Engineer: This site on competence protein ComEA, from Piscirickettsiaceae, mixes lysines and acidic residues with a glycine-rich loop. How does an antibody Fv grip a surface made so largely of charges and backbone, which water already solvates well?

The target sequence is: MSLVTLLSLVSFSSFAGSVNVNTASVEDIASSLSGIGPSKAQAIYDYCRANKCKKAEDLLAIKGIGEKTLEKIKGDLIFSAKK

The starting Fv is: VH: EVQLVESGGGLVQPGGSLRLSCAASGFTFGNAWFHWVRQAPGKGLEWIGEILPILDLTNVHEKFKDRFTISVDKAKNSAYLQMNSLRAEDTAVYYCTRLYFDDEEDAIHDVWGQGTLVTVSS VL: DIQLTQSPSSLSASVGDRVTITCRASESISGSYINFFQWYQQKPGKAPKLLIYAASSLQSGVPSRFSGSGSGTDFTLTISSLQPEDFATYYCQQYGDYLTFGQGTKLEIK

Computed backbone of the complex, before any changes:
């Protein structure tokens, strides 16, 4: 394995945020967000598909996501829409 | 202590307008859903609509959309129900209520105001 | 829209009776949405008082003779031994998908 390949892998290790809630599967949302089980992950998925999510606070519209949960997960949220 | 106080009720003629207020105290306004619910004399509870103040997200039941508007003033820690084109069938006690589900305790916290009477009569 | 239909609309009962009130939802209430299914008690001139939340959880300060059960479309409120202060109107409610009340069940003394 070349040194360039190792440096490329290090470059890809910049993981700001874990999951795009507008495009990810329910399973990926659940596995990427601490304290989010299948039911809450389904709710996030459904909401962000219907109402493109743009910021962490948008998830408070989901009547199972409170501010305590949001503070735990907001660092792992990505909102960029695919083009 | 969380409290809600409705005000602005009274006697109004058909076709008139009235603005109800729901003043909140004992918490930071914005992180829970607020609902307007009414009850006509001798009748059941009827949902009018809701607001989530932090998002300024408002949903009004289709029955009322053309005459009723829900709003919030975060600086005054208050929600409002604007009622226009009032009819006799709008005579009711109007409640506001805060519904908050604590997702760490799996517990609900609900608060109801005392209600304010609106009478639509000539 | 989830519609809630209560049965019966009214009933008469005696102190000490076991009372059962049912609520049927027009759509299944499942998963986390059960957390937003509730039973209320209301006495004349008063705001509704929460009895049961999350279909089966007893609210703090509510007597243990009240219990709730059910899932999916069929929900039940039970009063195991009716007391004089229990004569009131009872409502089921959901607020996970907007907010809906049942039409109410008036419980009168026999």

Analyst: It has to offer partners that compensate for the displaced water. All the structures and outcomes here are computed predictions, with no experimental check. HC and LC mark the antibody's heavy and light chains, and numbering runs sequentially along each chain.

Engineer: The first round combines HC I54V/D103I/E105Y, in CDR-H2 and CDR-H3. What happens?

Analyst: It ranks lower than the start. Originally HC Ile54 rests against target Leu60, HC Asp103 hydrogen-bonds to target Thr69 and the Gly66 backbone, and HC Glu105 has no steady partner. Isoleucine cannot make side-chain hydrogen bonds, which may matter, but the variant has no reliable pose and no replacement can be singled out.

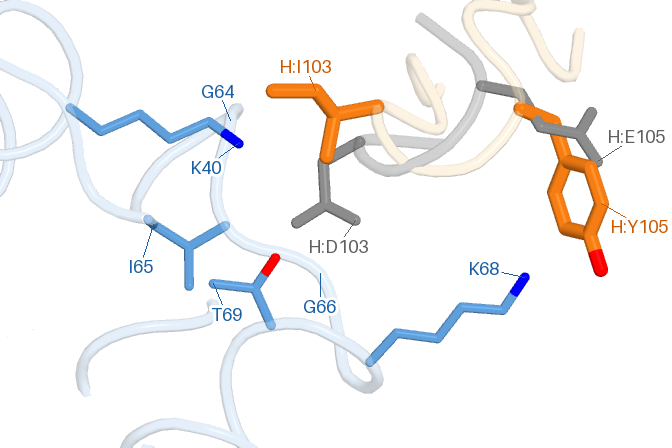
HC D103I/E105Y overlaid on the earlier pose near target Gly66, Lys68 and Thr69, with old side chains gray, new ones orange and target residues blue. Each close-up shows one of several predicted models, with close polar atoms joined by dashes; the text counts only contacts that most of the models share.

Engineer: What about HC N31D/W33R/L55F, across CDR-H1 and CDR-H2?

Analyst: The predicted effect is strongly negative, so the start stays. There, HC Asn31 hydrogen-bonds to target Glu67, HC Trp33 covers target Ala61 and Lys63, and HC Leu55 meets target Glu57 and Asp58. The new placement is uncertain, but aspartate near glutamate and arginine near lysine could both repel.

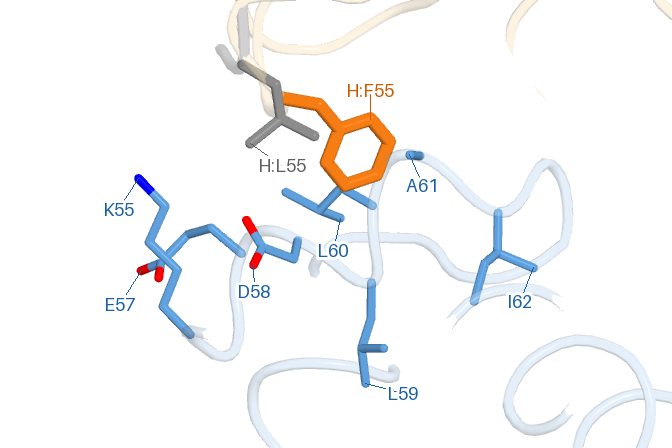
HC L55F overlaid on the earlier pose near target Glu57 and Asp58.

Engineer: And HC E50D alone, in CDR-H2?

Analyst: The ranking is essentially unchanged, and the replacement is not kept. The shorter acid loses the salt bridge to target Lys63, while HC Glu104 switches its own from target Lys72 to Lys68. The Lys63 pairing therefore seems dispensable in this setting.

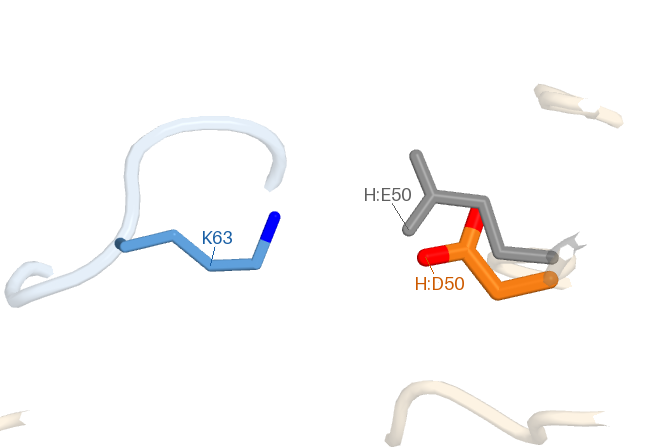
HC E50D beside target Lys63.

Engineer: How does HC E105Y/A107I in CDR-H3 fare with LC I34G in CDR-L1?

Analyst: It ranks higher and becomes the best design so far. None of the old residues has a steady target contact. Now HC Tyr105 lies against target Lys68 and Thr69, and HC Ile107 against Lys68, while LC Gly34 remains unengaged. The salt bridge from HC Asp102 to target Lys68 goes, as does the backbone hydrogen bond from LC Tyr95 to target Lys63. Covering lysine's hydrocarbon stem plausibly outweighs those losses, though the credit belongs to the group.

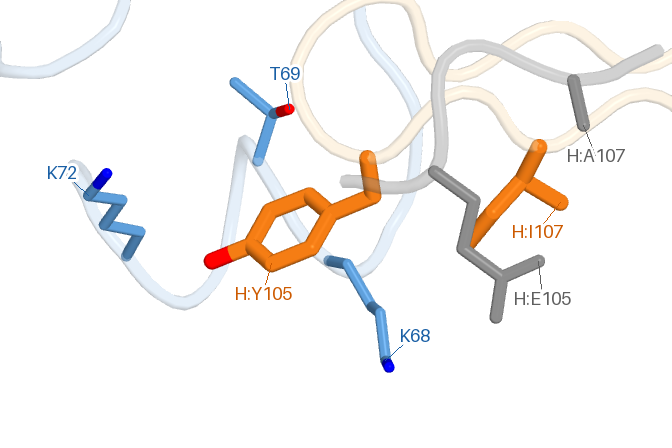
HC E105Y/A107I near target Lys68, Thr69 and Lys72, with the old binder overlaid on the new pose.

Engineer: On that background, what does HC H109E in CDR-H3 do?

Analyst: Its predicted effect is positive, and it is carried forward. Neither histidine nor glutamate steadily touches the target, so the contacts do not explain the gain.

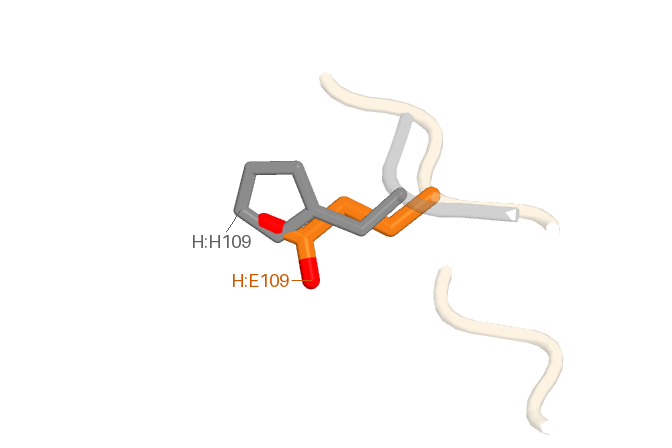
HC H109E, with no target residue near enough to draw.

Engineer: Suppose the same loop takes HC Y105R.

Analyst: That ranks far lower than the best design so far. Arginine gives up the tyrosine's packing against target Lys68 and Thr69. HC Tyr100 and HC Asp102 also lose contacts around target Gly66, although HC Asp103 gains a hydrogen bond to target Thr69. A positive charge probably suits this lysine-rich patch much less than an aromatic ring does.

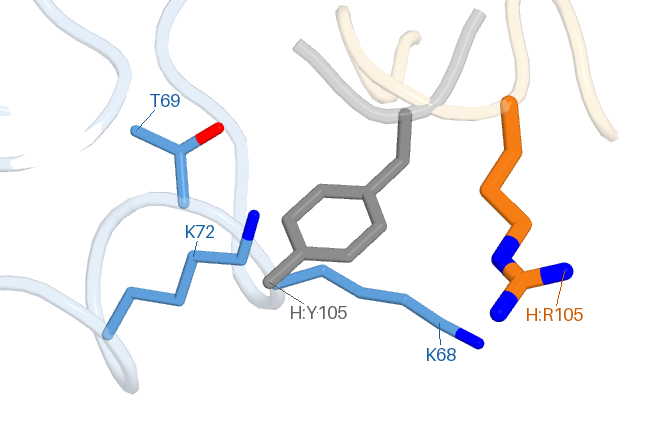
HC Y105R near target Lys68, Thr69 and Lys72.

Engineer: What comes of HC L57Y in CDR-H2 with LC Y95D in CDR-L3?

Analyst: A large negative effect is predicted. Beforehand, HC Leu57 only grazes target Tyr47 and Ala61, and LC Tyr95 leans on target Lys63. Losing that ring may be costly even with an opposite charge on offer to the lysine, but the replacements come together and the new geometry is unresolved.

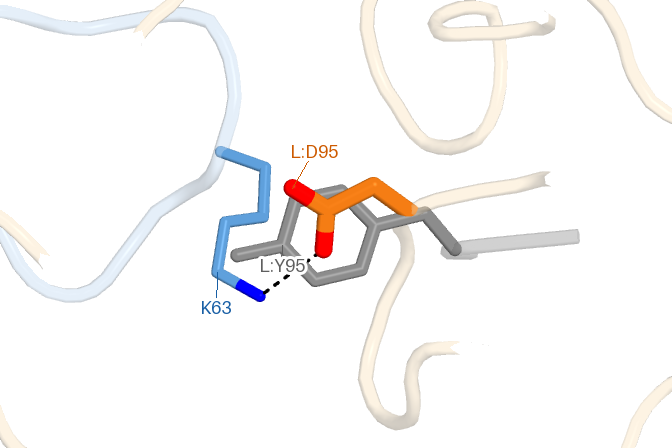
LC Y95D beside target Lys63.

Engineer: And HC W33R/L55F/L57E, in CDR-H1 and CDR-H2?

Analyst: It ranks far lower, with no dependable pose. It removes the HC Trp33 ring from target Ala61 and Lys63, enlarges HC Leu55 beside target Asp58, and puts a charge at the peripheral HC Leu57. Disrupted nonpolar packing is a reasonable guess at the cause.

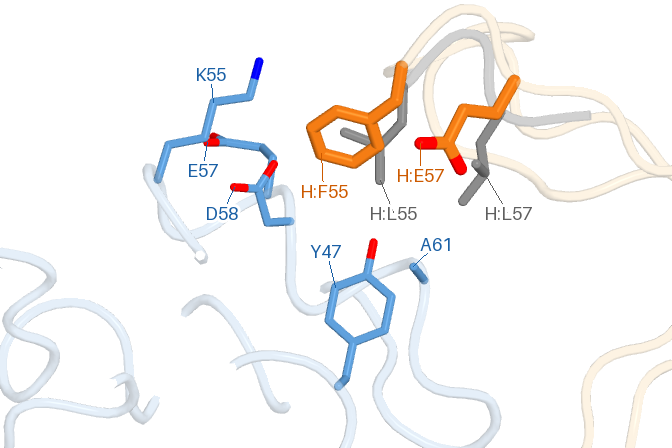
HC L55F/L57E overlaid on the earlier pose near target Tyr47, Asp58 and Ala61.

Engineer: This round puts LC Y98T/L99T into CDR-L3. How does it compare?

Analyst: It ranks higher, and both replacements join the best design so far. The backbone hydrogen bond from LC Tyr98 to target Lys63 disappears, and neither threonine has a steady contact, nor does the old LC Leu99. Elsewhere, HC Phe101 settles against target Gly64, while target Lys40 trades packing with HC Asp103 for packing with LC Tyr33 and a salt bridge to HC Glu104. The benefit looks indirect, perhaps because smaller side chains let neighboring loops resettle.

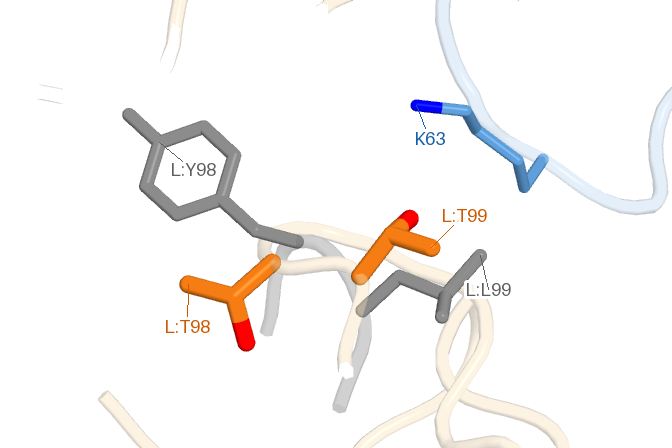
LC Y98T/L99T near target Lys63.

Engineer: What follows from HC F101R in CDR-H3 plus LC Y95F in CDR-L3?

Analyst: The predicted effect is strongly negative. Where HC Phe101 sits against target Gly64, arginine merely brushes the loop. LC Phe95 loses the tyrosine's contact with target Lys63, and LC Tyr33 shifts toward that lysine, giving up target Ser39, Lys40 and its hydrogen bond to Gly64. Either the lost ring or the lost hydroxyl could be responsible.

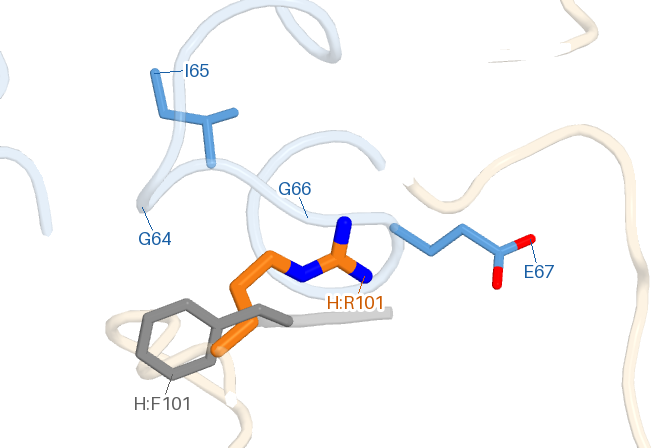
HC F101R beside target Gly64, Ile65 and Gly66.

Engineer: And HC I54Y/Y105S, in CDR-H2 and CDR-H3?

Analyst: That pair ranks much lower. HC Ile54 touches target Glu57 and Leu60, whereas tyrosine meets Lys55 and Glu57. HC Ser105 retains target Lys68 but loses Thr69. Both changes plausibly give up useful nonpolar coverage, in unknown shares.

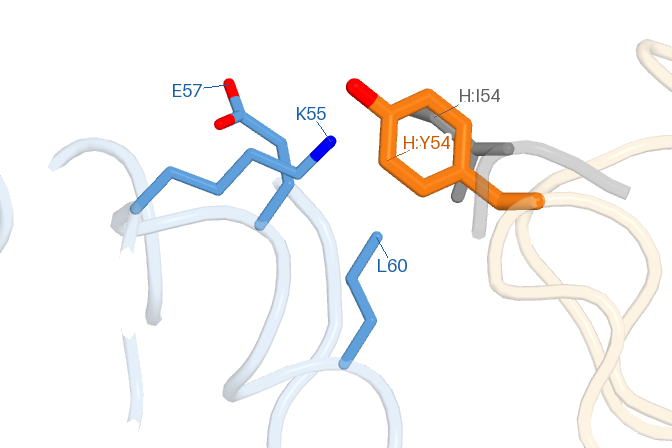
HC I54Y near target Lys55, Glu57 and Leu60.

Engineer: How about HC D103T/I107A, both in CDR-H3?

Analyst: Here the predicted effect is negative. HC Thr103 keeps the backbone pairing with target Gly64 and adds a side-chain hydrogen bond there, but lacks the aspartate's salt bridge to target Lys40. HC Ala107 no longer reaches target Lys68. Lost charge pairing, lost packing or both may account for it.

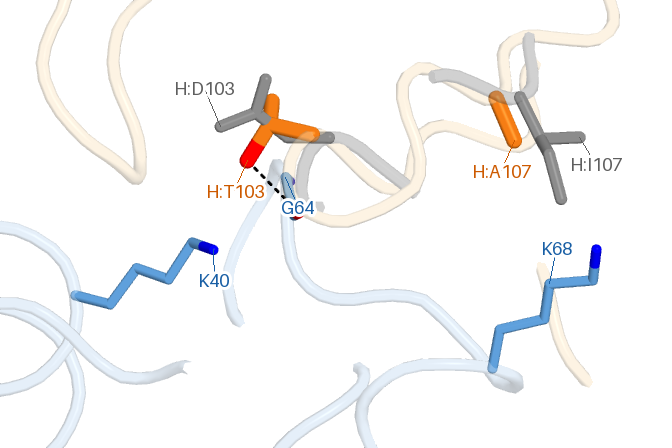
HC D103T/I107A with target Lys40, Gly64 and Lys68.

Engineer: What does HC Y100R do in that loop?

Analyst: It ranks about level, so tyrosine stays. HC Tyr100 lies on target Gly66 and hydrogen-bonds to the Glu67 backbone, while arginine forms a salt bridge with Glu67 instead. The exchange appears roughly even.

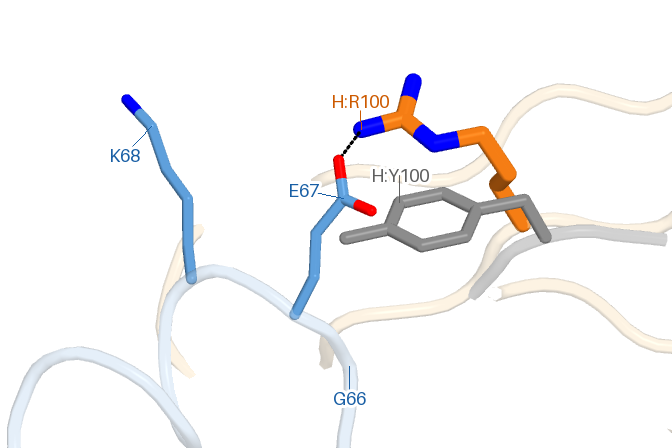
HC Y100R near target Gly66, Glu67 and Lys68.

Engineer: And nearby, HC D102Y?

Analyst: The design ranks far lower. HC Asp102 nestles against target Gly66 and hydrogen-bonds to the Lys68 and Thr69 backbone and the Thr69 side chain. Tyrosine only skims target Gly64, and the neighbors rearrange, with HC Tyr100 losing its contacts. A small carboxylate suits the exposed amides at the start of a helix, a role that a bulky ring probably cannot fill.

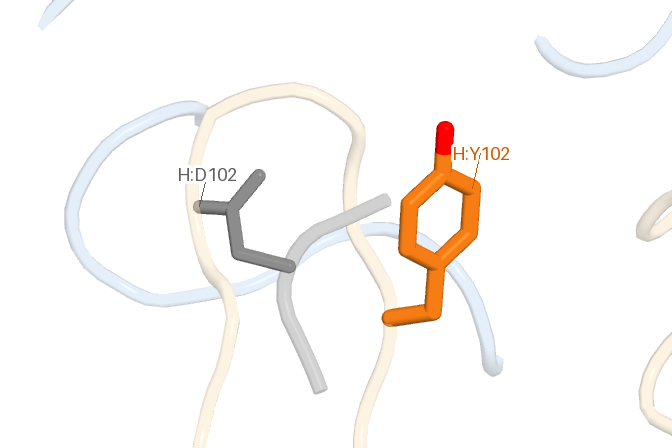
HC D102Y, with the old binder overlaid on the new pose and no target residue near enough to draw.

Engineer: What about HC E104N in CDR-H3 with LC Y33T in CDR-L1?

Analyst: Their predicted effect is strongly negative. LC Tyr33 spans target Ser39, Lys40, Ala43, Ile62 and Gly64 and hydrogen-bonds to the Gly64 backbone, and threonine keeps none of this. HC Asn104 loses the salt bridge to target Lys40 but still touches it, and hydrogen-bonds to the Gly35 backbone. The missing ring looks the likelier cause, though this round does not isolate it.

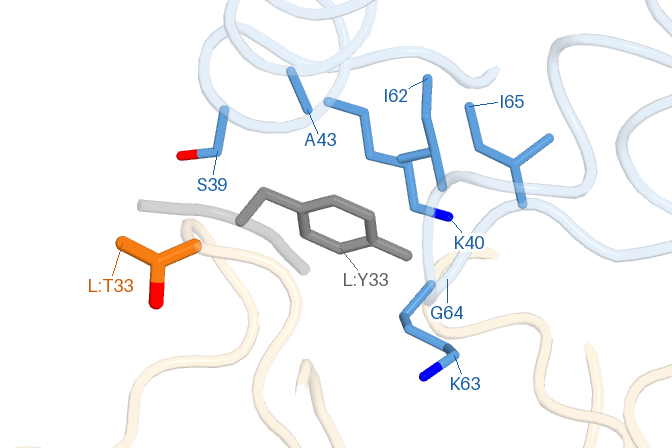
LC Y33T near target Ser39, Lys40, Ala43, Ile62 and Gly64.

Engineer: HC W33Q/L55D/D102K changes every HC CDR. Where does it land?

Analyst: Far lower in the ranking, and it cannot be placed with confidence. Judging from the earlier pose, glutamine removes the ring over target Ala61 and Lys63, aspartate faces the acidic target Glu57 and Asp58, and lysine cannot accept hydrogen bonds from the backbone of target Lys68 and Thr69. Any of these could contribute.

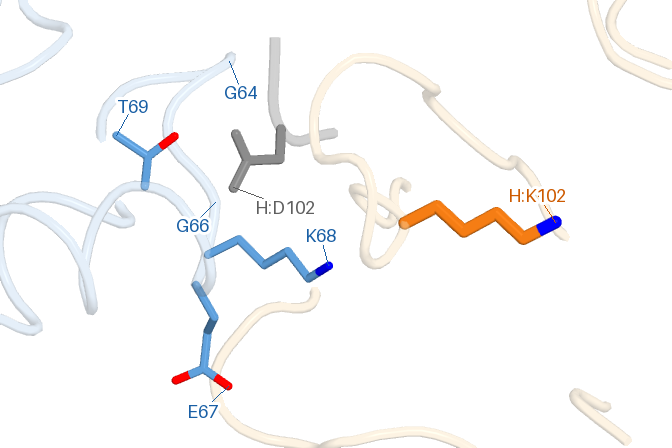
HC D102K overlaid on the earlier pose near target Gly66, Lys68 and Thr69.

Engineer: And HC L55F in CDR-H2 with LC G96W in CDR-L3?

Analyst: The predicted effect is large and negative. HC Leu55 fits against target Glu57 and Asp58, and the LC Gly96 backbone hydrogen-bonds to target Lys63. Bigger side chains may crowd either spot, but no trustworthy pose emerges to show it.

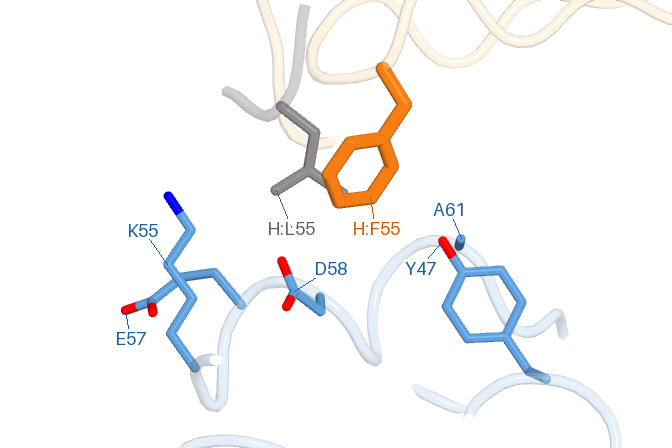
HC L55F near target Tyr47, Glu57 and Asp58.

Engineer: What does HC E104Q do alone, in CDR-H3?

Analyst: It leaves the ranking about the same and is not adopted. Glutamine keeps the contact with target Gly35 and drops the salt bridge to Lys40. That charge seems optional, perhaps because HC Asp103 also pairs with the lysine.

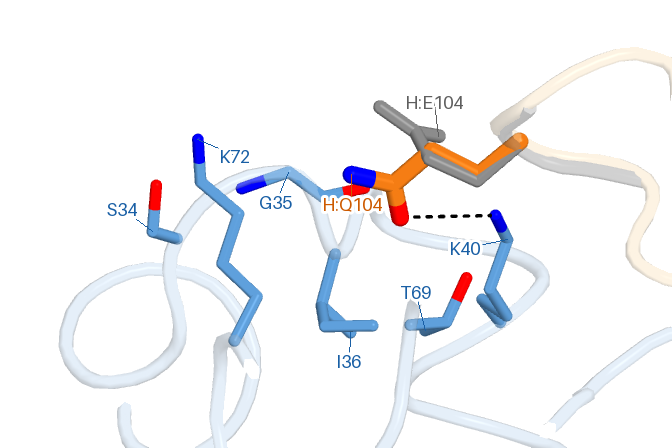
HC E104Q near target Gly35 and Lys40.

Engineer: Which design is best overall?

Analyst: The one carrying HC E105Y/A107I/H109E and LC I34G/Y98T/L99T. It ranks far higher than the start and has a confidently predicted interface.

Its sequence is: VH: EVQLVESGGGLVQPGGSLRLSCAASGFTFGNAWFHWVRQAPGKGLEWIGEILPILDLTNVHEKFKDRFTISVDKAKNSAYLQMNSLRAEDTAVYYCTRLYFDDEYDIIEDVWGQGTLVTVSS VL: DIQLTQSPSSLSASVGDRVTITCRASESISGSYGNFFQWYQQKPGKAPKLLIYAASSLQSGVPSRFSGSGSGTDFTLTISSLQPEDFATYYCQQYGDTTTFGQGTKLEIK

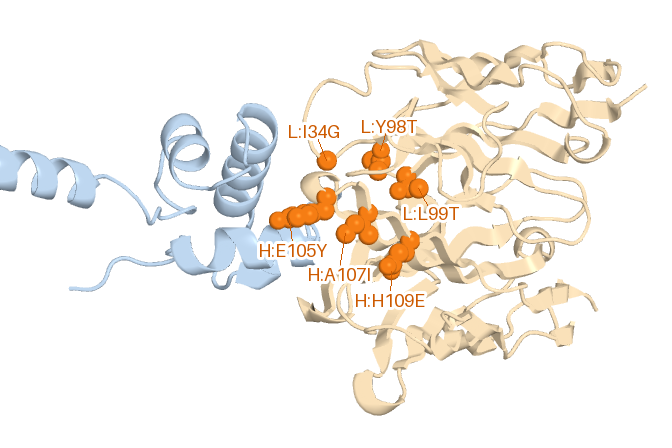
The final complex, with the target pale blue, the binder pale orange and side chains that differ from the start as orange spheres.

Engineer: So what does this target want from a binder?

Analyst: The predictions favor a small acid at HC Asp102, facing the backbone of target Lys68 and Thr69, and an aromatic ring at HC Tyr105, lying against the same residues. Single replacements support both. Combined replacements suggest keeping HC Ile107 on target Lys68, HC Asp103 by target Lys40, and the rings of HC Trp33, HC Phe101, LC Tyr33 and LC Tyr95 around target Lys63 and Gly64. They also point to aliphatic HC Ile54 and HC Leu55 along the helix bearing target Glu57, and to a compact LC Gly96. HC Glu109 and the paired LC Thr98 and LC Thr99 are favored without steady target contact.

Some salt bridges appear optional, since HC position 50 tolerates aspartate and HC position 104 glutamine, while adding one through arginine at HC position 100 brings no gain. The predictions argue against bulk at HC position 102, positive charge at HC position 105 and, less certainly, removing the interface rings or enlarging the CDR-H2 side chains. Charged as this site is, they chiefly favor covering its lysine stems and satisfying its exposed backbone.